The target is a bacterial HicB family protein.

Target sequence: MNNVIEIDGHKAVVSLDPDIGLLRGEFLGLNGGADFYGESIDALRKEGATSLAVFLDMCAEKGIAPYREFSGKFNLRLDPKLHEAAVIAARAEDKSLNEWITDVIAEAAER

Starting nanobody, numbered sequentially along the chain: QVQLVESGGGLVQAGGSLRLSCAASGSNFSLMRMGWYRQAPGKQRELVAAIFRSGITKYADSVKGRFTISRGNAKNTVYLQMNSLSVEDTAVYYCAAALFYSGGGALSSENFDYWGQGTQVTVSS

Here is the predicted structure of the unmutated complex.
Amino acid sequence: MNNVIEIDGHKAVVSLDPDIGLLRGEFLGLNGGADFYGESIDALRKEGATSLAVFLDMCAEKGIAPYREFSGKFNLRLDPKLHEAAVIAARAEDKSLNEWITDVIAEAAER
Amino acid sequence: QVQLVESGGGLVQAGGSLRLSCAASGSNFSLMRMGWYRQAPGKQRELVAAIFRSGITKYADSVKGRFTISRGNAKNTVYLQMNSLSVEDTAVYYCAAALFYSGGGALSSENFDYWGQGTQVTVSS
């Protein structure tokens, strides 16, 4: 994934906000919004660290769990041809579709 | 909990100046994004100016060059200097604050969590 940075152990997606003319950072996995803005990547890291710290302090003060919880279950809608290709690839490796997709996700997320 | 109290509004002749102040109570003022919005009778509330935590400022096109937003962190106060006022600037001016952004545009009113009660600015010709 292009434009992912890490701030104090937390990943954030960076994008351009053309209406404001600034870079926007958006933390992944937080239980709420803590987005931040800056004129450069260095500014984003500084603003992101501040935004993250304020968000975590607010969560602690209010007794809110700061991170989203994930059950490991979700629904996936695929183009029928892609669905068929995944089933075939999984069978070629002697895996269930769930196992194959899990392995693909694990390898993609390791980067 | 943050409370915002505007002051400095009033009646002024066209071409004149006013300086609005917004005193913030509560913690974390220096960490907040602050903004000024205005609402004329029968119109929707609109952005006038905003100042980001970093000090970056943004202005509505209609006020660029005439209005200046600034903040005094030692006094927990945000200011709006309004110069070259015209009748079209007549409105209730609201101070707004937020610690975070959560989707949508950073300057959209829904991305501000705290609002003052407003101060009337009336520009006579």

All structures and effects described here are computed predictions, and none has been confirmed by experiment.

## Step 1: Position 106

What does the replacement A106->S, in the binder's CDR3 loop, do to predicted binding?

Result: The variant ranks worse than the starting design, which remains the parent sequence. A106 rests against target Y37, whereas the serine variant cannot be placed reliably on the target. A hydroxyl group may be unwelcome where a plain methyl group meets the aromatic residue.

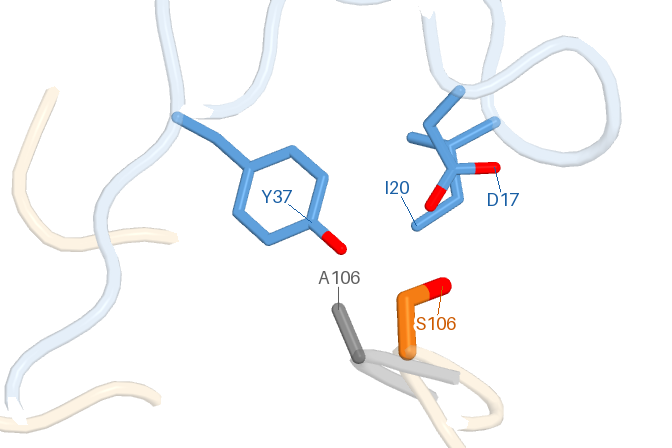
A106->S laid onto the earlier pose, with the old side chain gray, the new one orange, and target D17, I20 and Y37 blue. Dashes in these pictures mark polar contacts in a single prediction; the description keeps to bonds found in a majority of the models.

## Step 2: Position 58

How does K58->M, in CDR2, compare with the parent sequence?

Result: Predicted affinity is about the same, and K58 stays. The lysine touches target I20 and hydrogen-bonds to its backbone. Methionine, similarly long but uncharged, keeps the touch without the bond, which suggests that the bond adds little here.

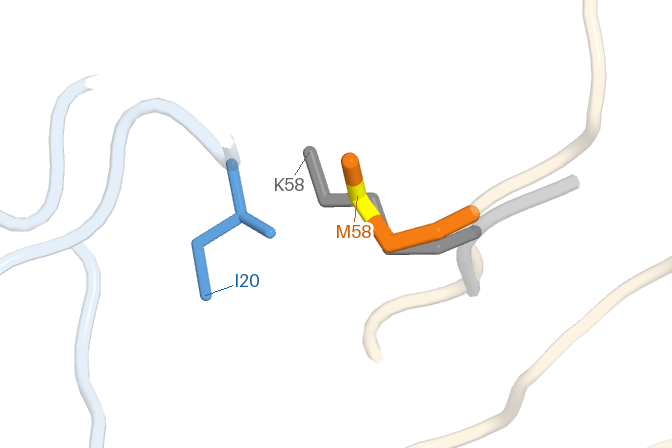
K58->M beside target I20.

## Step 3: Position 53

What follows from R53->N in CDR2?

Result: This replacement is predicted to impair binding and is dropped. R53 forms a salt bridge with target E47 and lies against target T50. The variant's placement is uncertain, but a short, neutral asparagine cannot form that salt bridge, a likely reason for the loss.

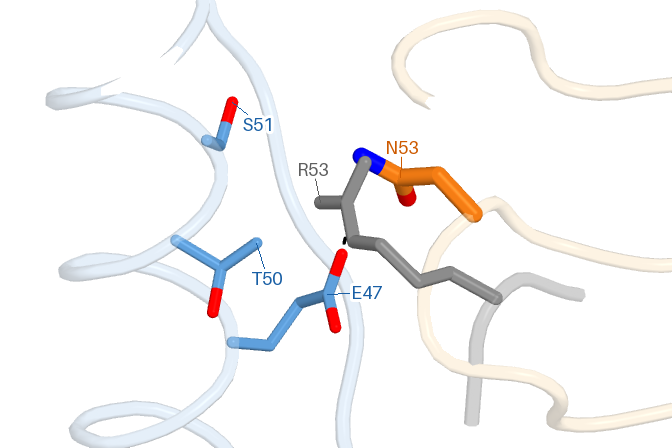
R53->N with target E47, T50 and S51.

## Step 4: Position 101

Does Y101->T, in CDR3, change the ranking?

Result: The variant scores above the parent sequence and takes its place. Y101 lies against target D35, F36 and Y37, with a backbone hydrogen bond to D35. Threonine gives up the aromatic neighbours but keeps the contact and a backbone bond with D35, and it adds side-chain hydrogen bonds to target R24 and D35. Its short side chain may hold a hydroxyl at a suitable distance from this charged pair.

Elsewhere, binder R53 gains hydrogen bonds to target S51 and the backbone of target E47, binder F100 reaches target S51, and binder G104 loses its backbone bond to target R24.

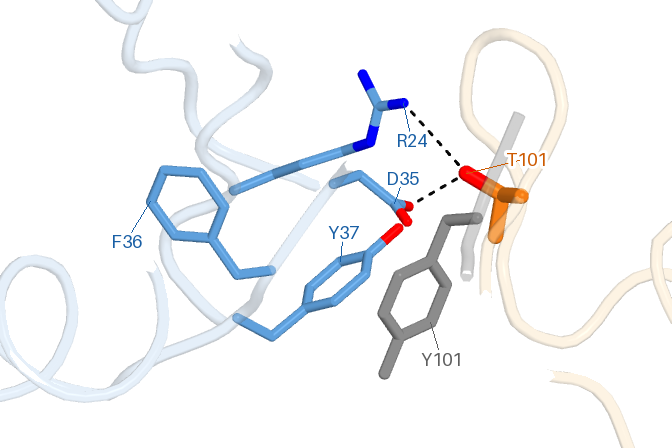
Y101->T with target R24, D35, F36 and Y37.

## Step 5: Position 106

With T101 in place, how does the CDR3 replacement A106->Y fare?

Result: Predicted affinity decreases, so alanine is retained. The variant has no dependable modelled arrangement to compare with alanine's contact on target Y37. Since serine also ranks worse, the site seems to prefer a side chain that is both small and nonpolar.

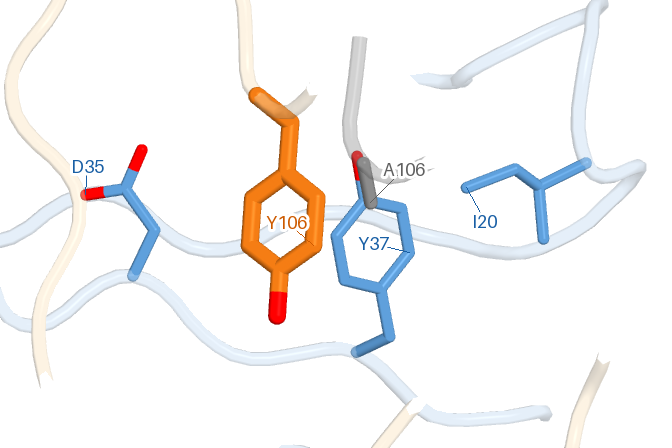
A106->Y with target I20, D35 and Y37.

## Step 6: Position 52

What is the effect of F52->L in CDR2?

Result: The variant is expected to be a weaker binder and is set aside. In the parent sequence, F52 sits against target I20 and Y37. Leucine's contacts cannot be assigned with confidence. Although it is also hydrophobic, it may lack the broad, flat surface needed to cover both residues.

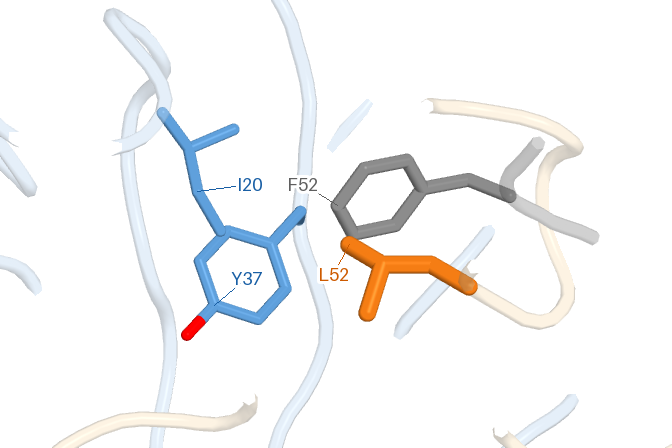
F52->L with target I20 and Y37.

## Step 7: Position 56

How does the design respond to I56->K in CDR2?

Result: It ranks far worse, and I56 is kept. Isoleucine contacts target L22 and E39, while the lysine variant finds no convincing position. A positive charge might seem to suit E39, but losing a branched hydrophobic side chain beside L22 may matter more.

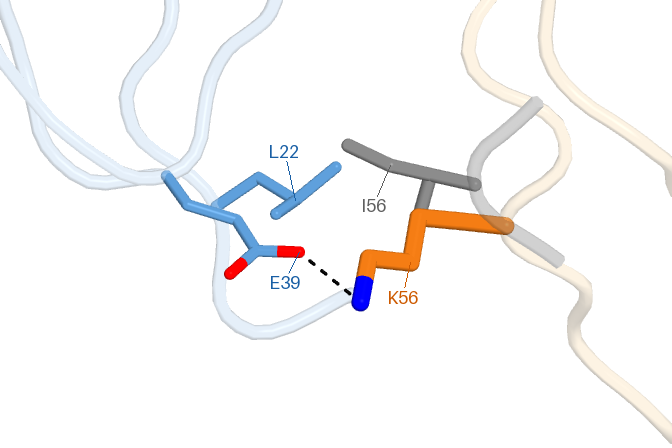
I56->K with target L22 and E39.

## Step 8: Position 101

Where does T101->P, in CDR3, rank against the parent sequence?

Result: It scores below the parent sequence, which keeps T101. Proline touches target D35 and Y37 but makes none of threonine's hydrogen bonds to target R24 and D35. It has neither a hydroxyl nor a backbone NH, and contact alone apparently does not make up for them.

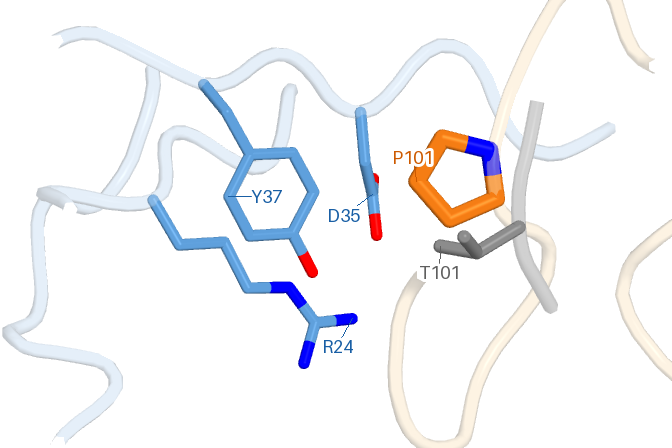
T101->P with target R24, D35 and Y37.

## Step 9: Position 28

What happens with N28->R in CDR1?

Result: The replacement is predicted to improve binding, and R28 joins T101 in the parent sequence. Asparagine has no consistent partner on the target, whereas arginine forms salt bridges with target D57 and E61. Its length and positive charge probably account for the gain in this pose. Binder L99 also picks up target M58, while binder K58 no longer rests against target I20.

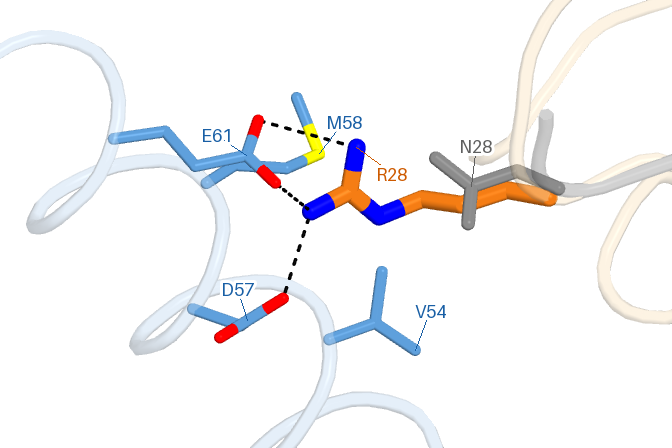
N28->R with target V54, D57, M58 and E61.

## Step 10: Positions 52 and 54

How do F52->L and S54->R, both in CDR2, perform together?

Result: Predicted affinity decreases sharply, and neither is carried forward. Binder F52 now lies against target I20, L22 and Y37, and binder S54 only grazes target E47. No trustworthy arrangement emerges for the variant. Leucine alone is unfavorable in step 6 and plausibly contributes, but the arginine's share cannot be separated.

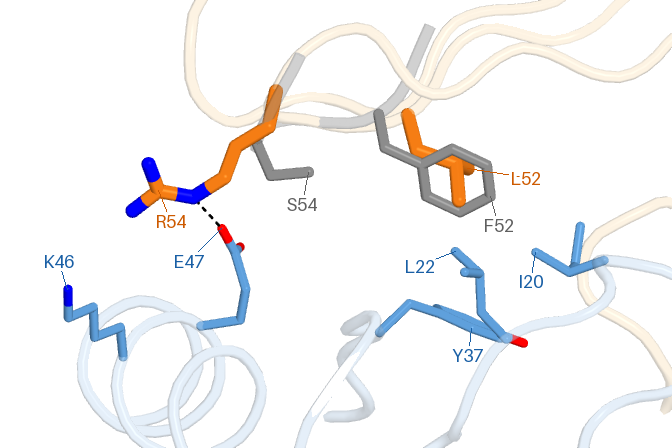
F52->L and S54->R with target I20, L22, Y37, K46 and E47.

## Step 11: Position 52

What does the single CDR2 replacement F52->V do?

Result: The variant scores far below the parent sequence, so F52 stays. Its position on the target is unresolved, but valine is probably too short to span target I20, L22 and Y37. Together with the leucine result, this suggests that the patch needs size and shape as well as hydrophobicity.

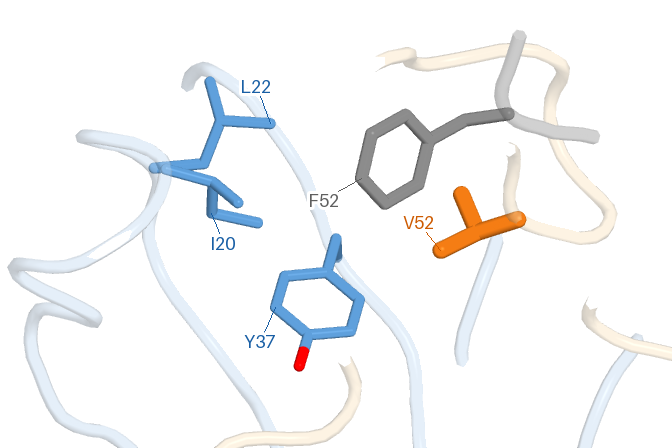
F52->V with target I20, L22 and Y37.

## Step 12: Position 107

How does L107->Y, in CDR3, affect the design?

Result: It is predicted to impair binding severely and is not adopted. L107 leans on target I20, a natural pairing of aliphatic side chains. The tyrosine variant gives no reliable contacts, so a poor fit of its larger, more polar ring is only a possible explanation.

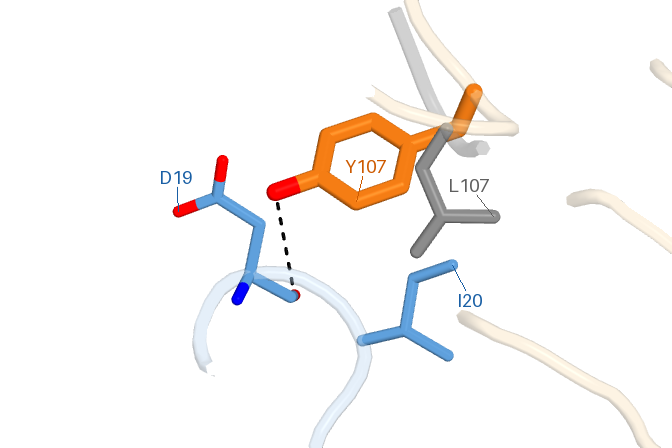
L107->Y with target D19 and I20.

## Step 13: Positions 56 and 101

What comes of combining I56->G in CDR2 with T101->R in CDR3?

Result: A much weaker binder is expected, and the parent sequence stands. The pair removes both the isoleucine that touches target L22 and E39 and the threonine that hydrogen-bonds to target R24 and D35. The variant cannot be positioned with confidence, and either replacement or both could be responsible.

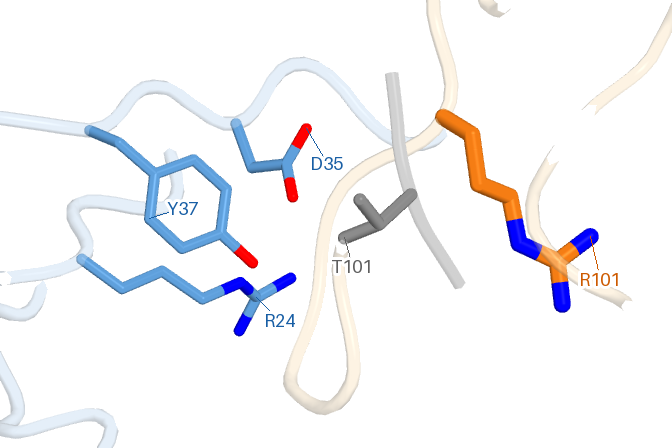
T101->R laid onto the earlier pose, with target R24, D35 and Y37.

## Step 14: Positions 53 and 56

Where does the CDR2 pair R53->H and I56->F rank?

Result: It ranks far worse, and both are discarded. Binder R53 has a salt bridge to target E47, hydrogen bonds to that residue's backbone and target S51, and a contact with target T50. Binder I56 meets target L22 and E39. The new contacts are uncertain. Histidine is shorter and mostly neutral, and phenylalanine is bulkier than isoleucine, so either may disturb the fit.

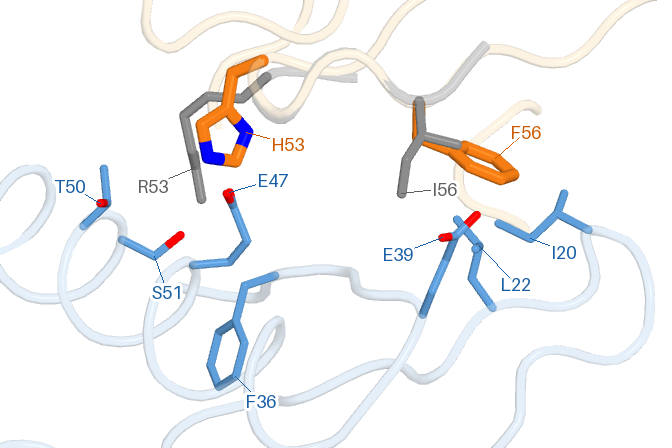
R53->H and I56->F laid onto the earlier pose, with target I20, L22, F36, E39, E47, T50 and S51.

## Step 15: Positions 28 and 100

What is the outcome of R28->E in CDR1 together with F100->R in CDR3?

Result: Predicted affinity increases, and both enter the parent sequence. Binder position 28 trades its salt bridges with target D57 and E61 for a contact with target M58. Binder F100 lies against target G33, A34, S51, V54 and F55, whereas R100 hydrogen-bonds to the backbone of G33 and touches A34, both in a target loop.

The binder also shifts. Its S27 and L31 now meet target M58 and F55, respectively, and its R33 hydrogen-bonds to target Y37. Binder R53 loses its hydrogen bonds to target S51 and the E47 backbone, and binder I56 leaves target E39. Broader CDR1 contact may outweigh these losses, but neither replacement can be credited alone.

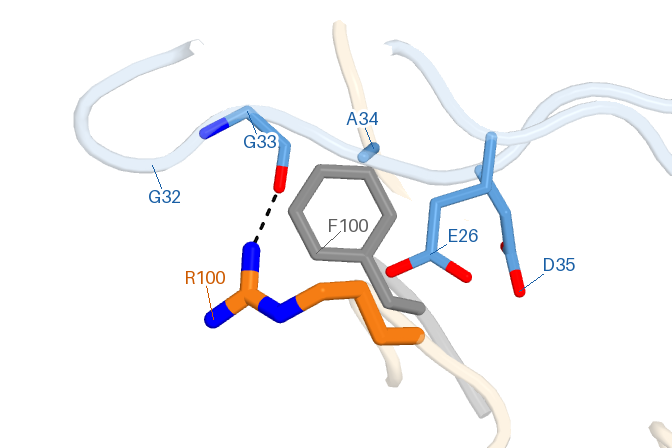
F100->R, with the old binder laid onto the new pose, beside target E26, G32, G33, A34 and D35.

## Step 16: Positions 31 and 101

How does the design fare with L31->F in CDR1 and T101->R in CDR3?

Result: The variant scores far below the parent sequence, which is kept. Binder L31 touches target V54 and F55, while F31 touches target A34 and V54. In the shifted pose, binder T101 rests against target R24 and hydrogen-bonds to target Y37, with a backbone bond to target D35. R101 loses the Y37 bond and gains a salt bridge with target D17 and a backbone bond to R24, but it brings its positive charge close to that of R24.

Binder E28 also gains a salt bridge with target K62, and binder I56 regains target E39, while binder S27 and R100 lose their contacts with target M58 and A34, respectively. Charge repulsion or the lost F55 contact may contribute, but the contacts do not clearly explain so large a drop.

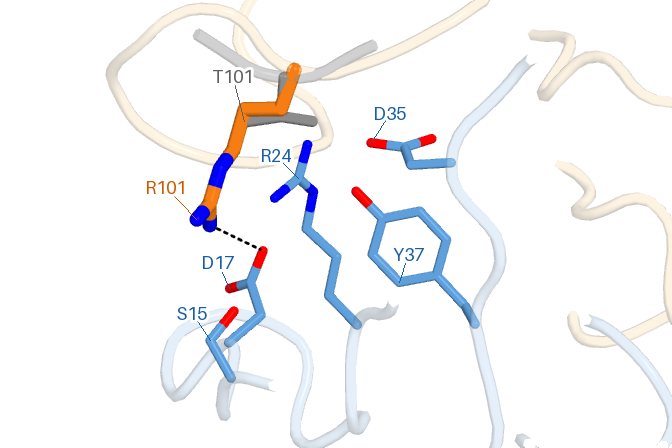
T101->R with target S15, D17, R24, D35 and Y37.

## The highest-ranked design

The best design comes from step 15 and differs from the start by N28->E, F100->R and Y101->T. It ranks far better than the starting nanobody, and its interface is predicted with moderate confidence.

Final sequence: QVQLVESGGGLVQAGGSLRLSCAASGSEFSLMRMGWYRQAPGKQRELVAAIFRSGITKYADSVKGRFTISRGNAKNTVYLQMNSLSVEDTAVYYCAAALRTSGGGALSSENFDYWGQGTQVTVSS

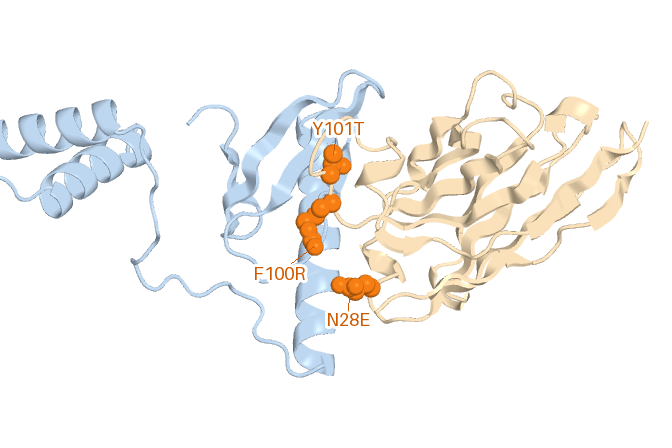
The whole final complex, with the target pale blue, the binder pale orange, and side chains that differ from the start as orange spheres.

## What this target wants from a binder

The predictions favor close nonpolar contact with target I20, L22 and Y37. On the binder, that means an aromatic ring at 52, branched aliphatic side chains at 56 and 107, and a small alanine at 106. They also favor a long, positive side chain at 53 to pair with target E47, and a compact hydrogen-bonding threonine at 101 beside target R24, D35 and Y37. Binder position 58 accepts lysine or methionine.

Binder E28 and R100 are favored as a pair, in a pose where CDR1 lies along the target helix at V54, F55 and M58, and binder R33 forms a salt bridge with target D35.

The predictions argue against shrinking binder F52, putting lysine at 56 or asparagine at 53, adding bulk or polarity at 106, and using proline at 101 or tyrosine at 107. Arginine at 101 is also suspect, although it appears only alongside other replacements.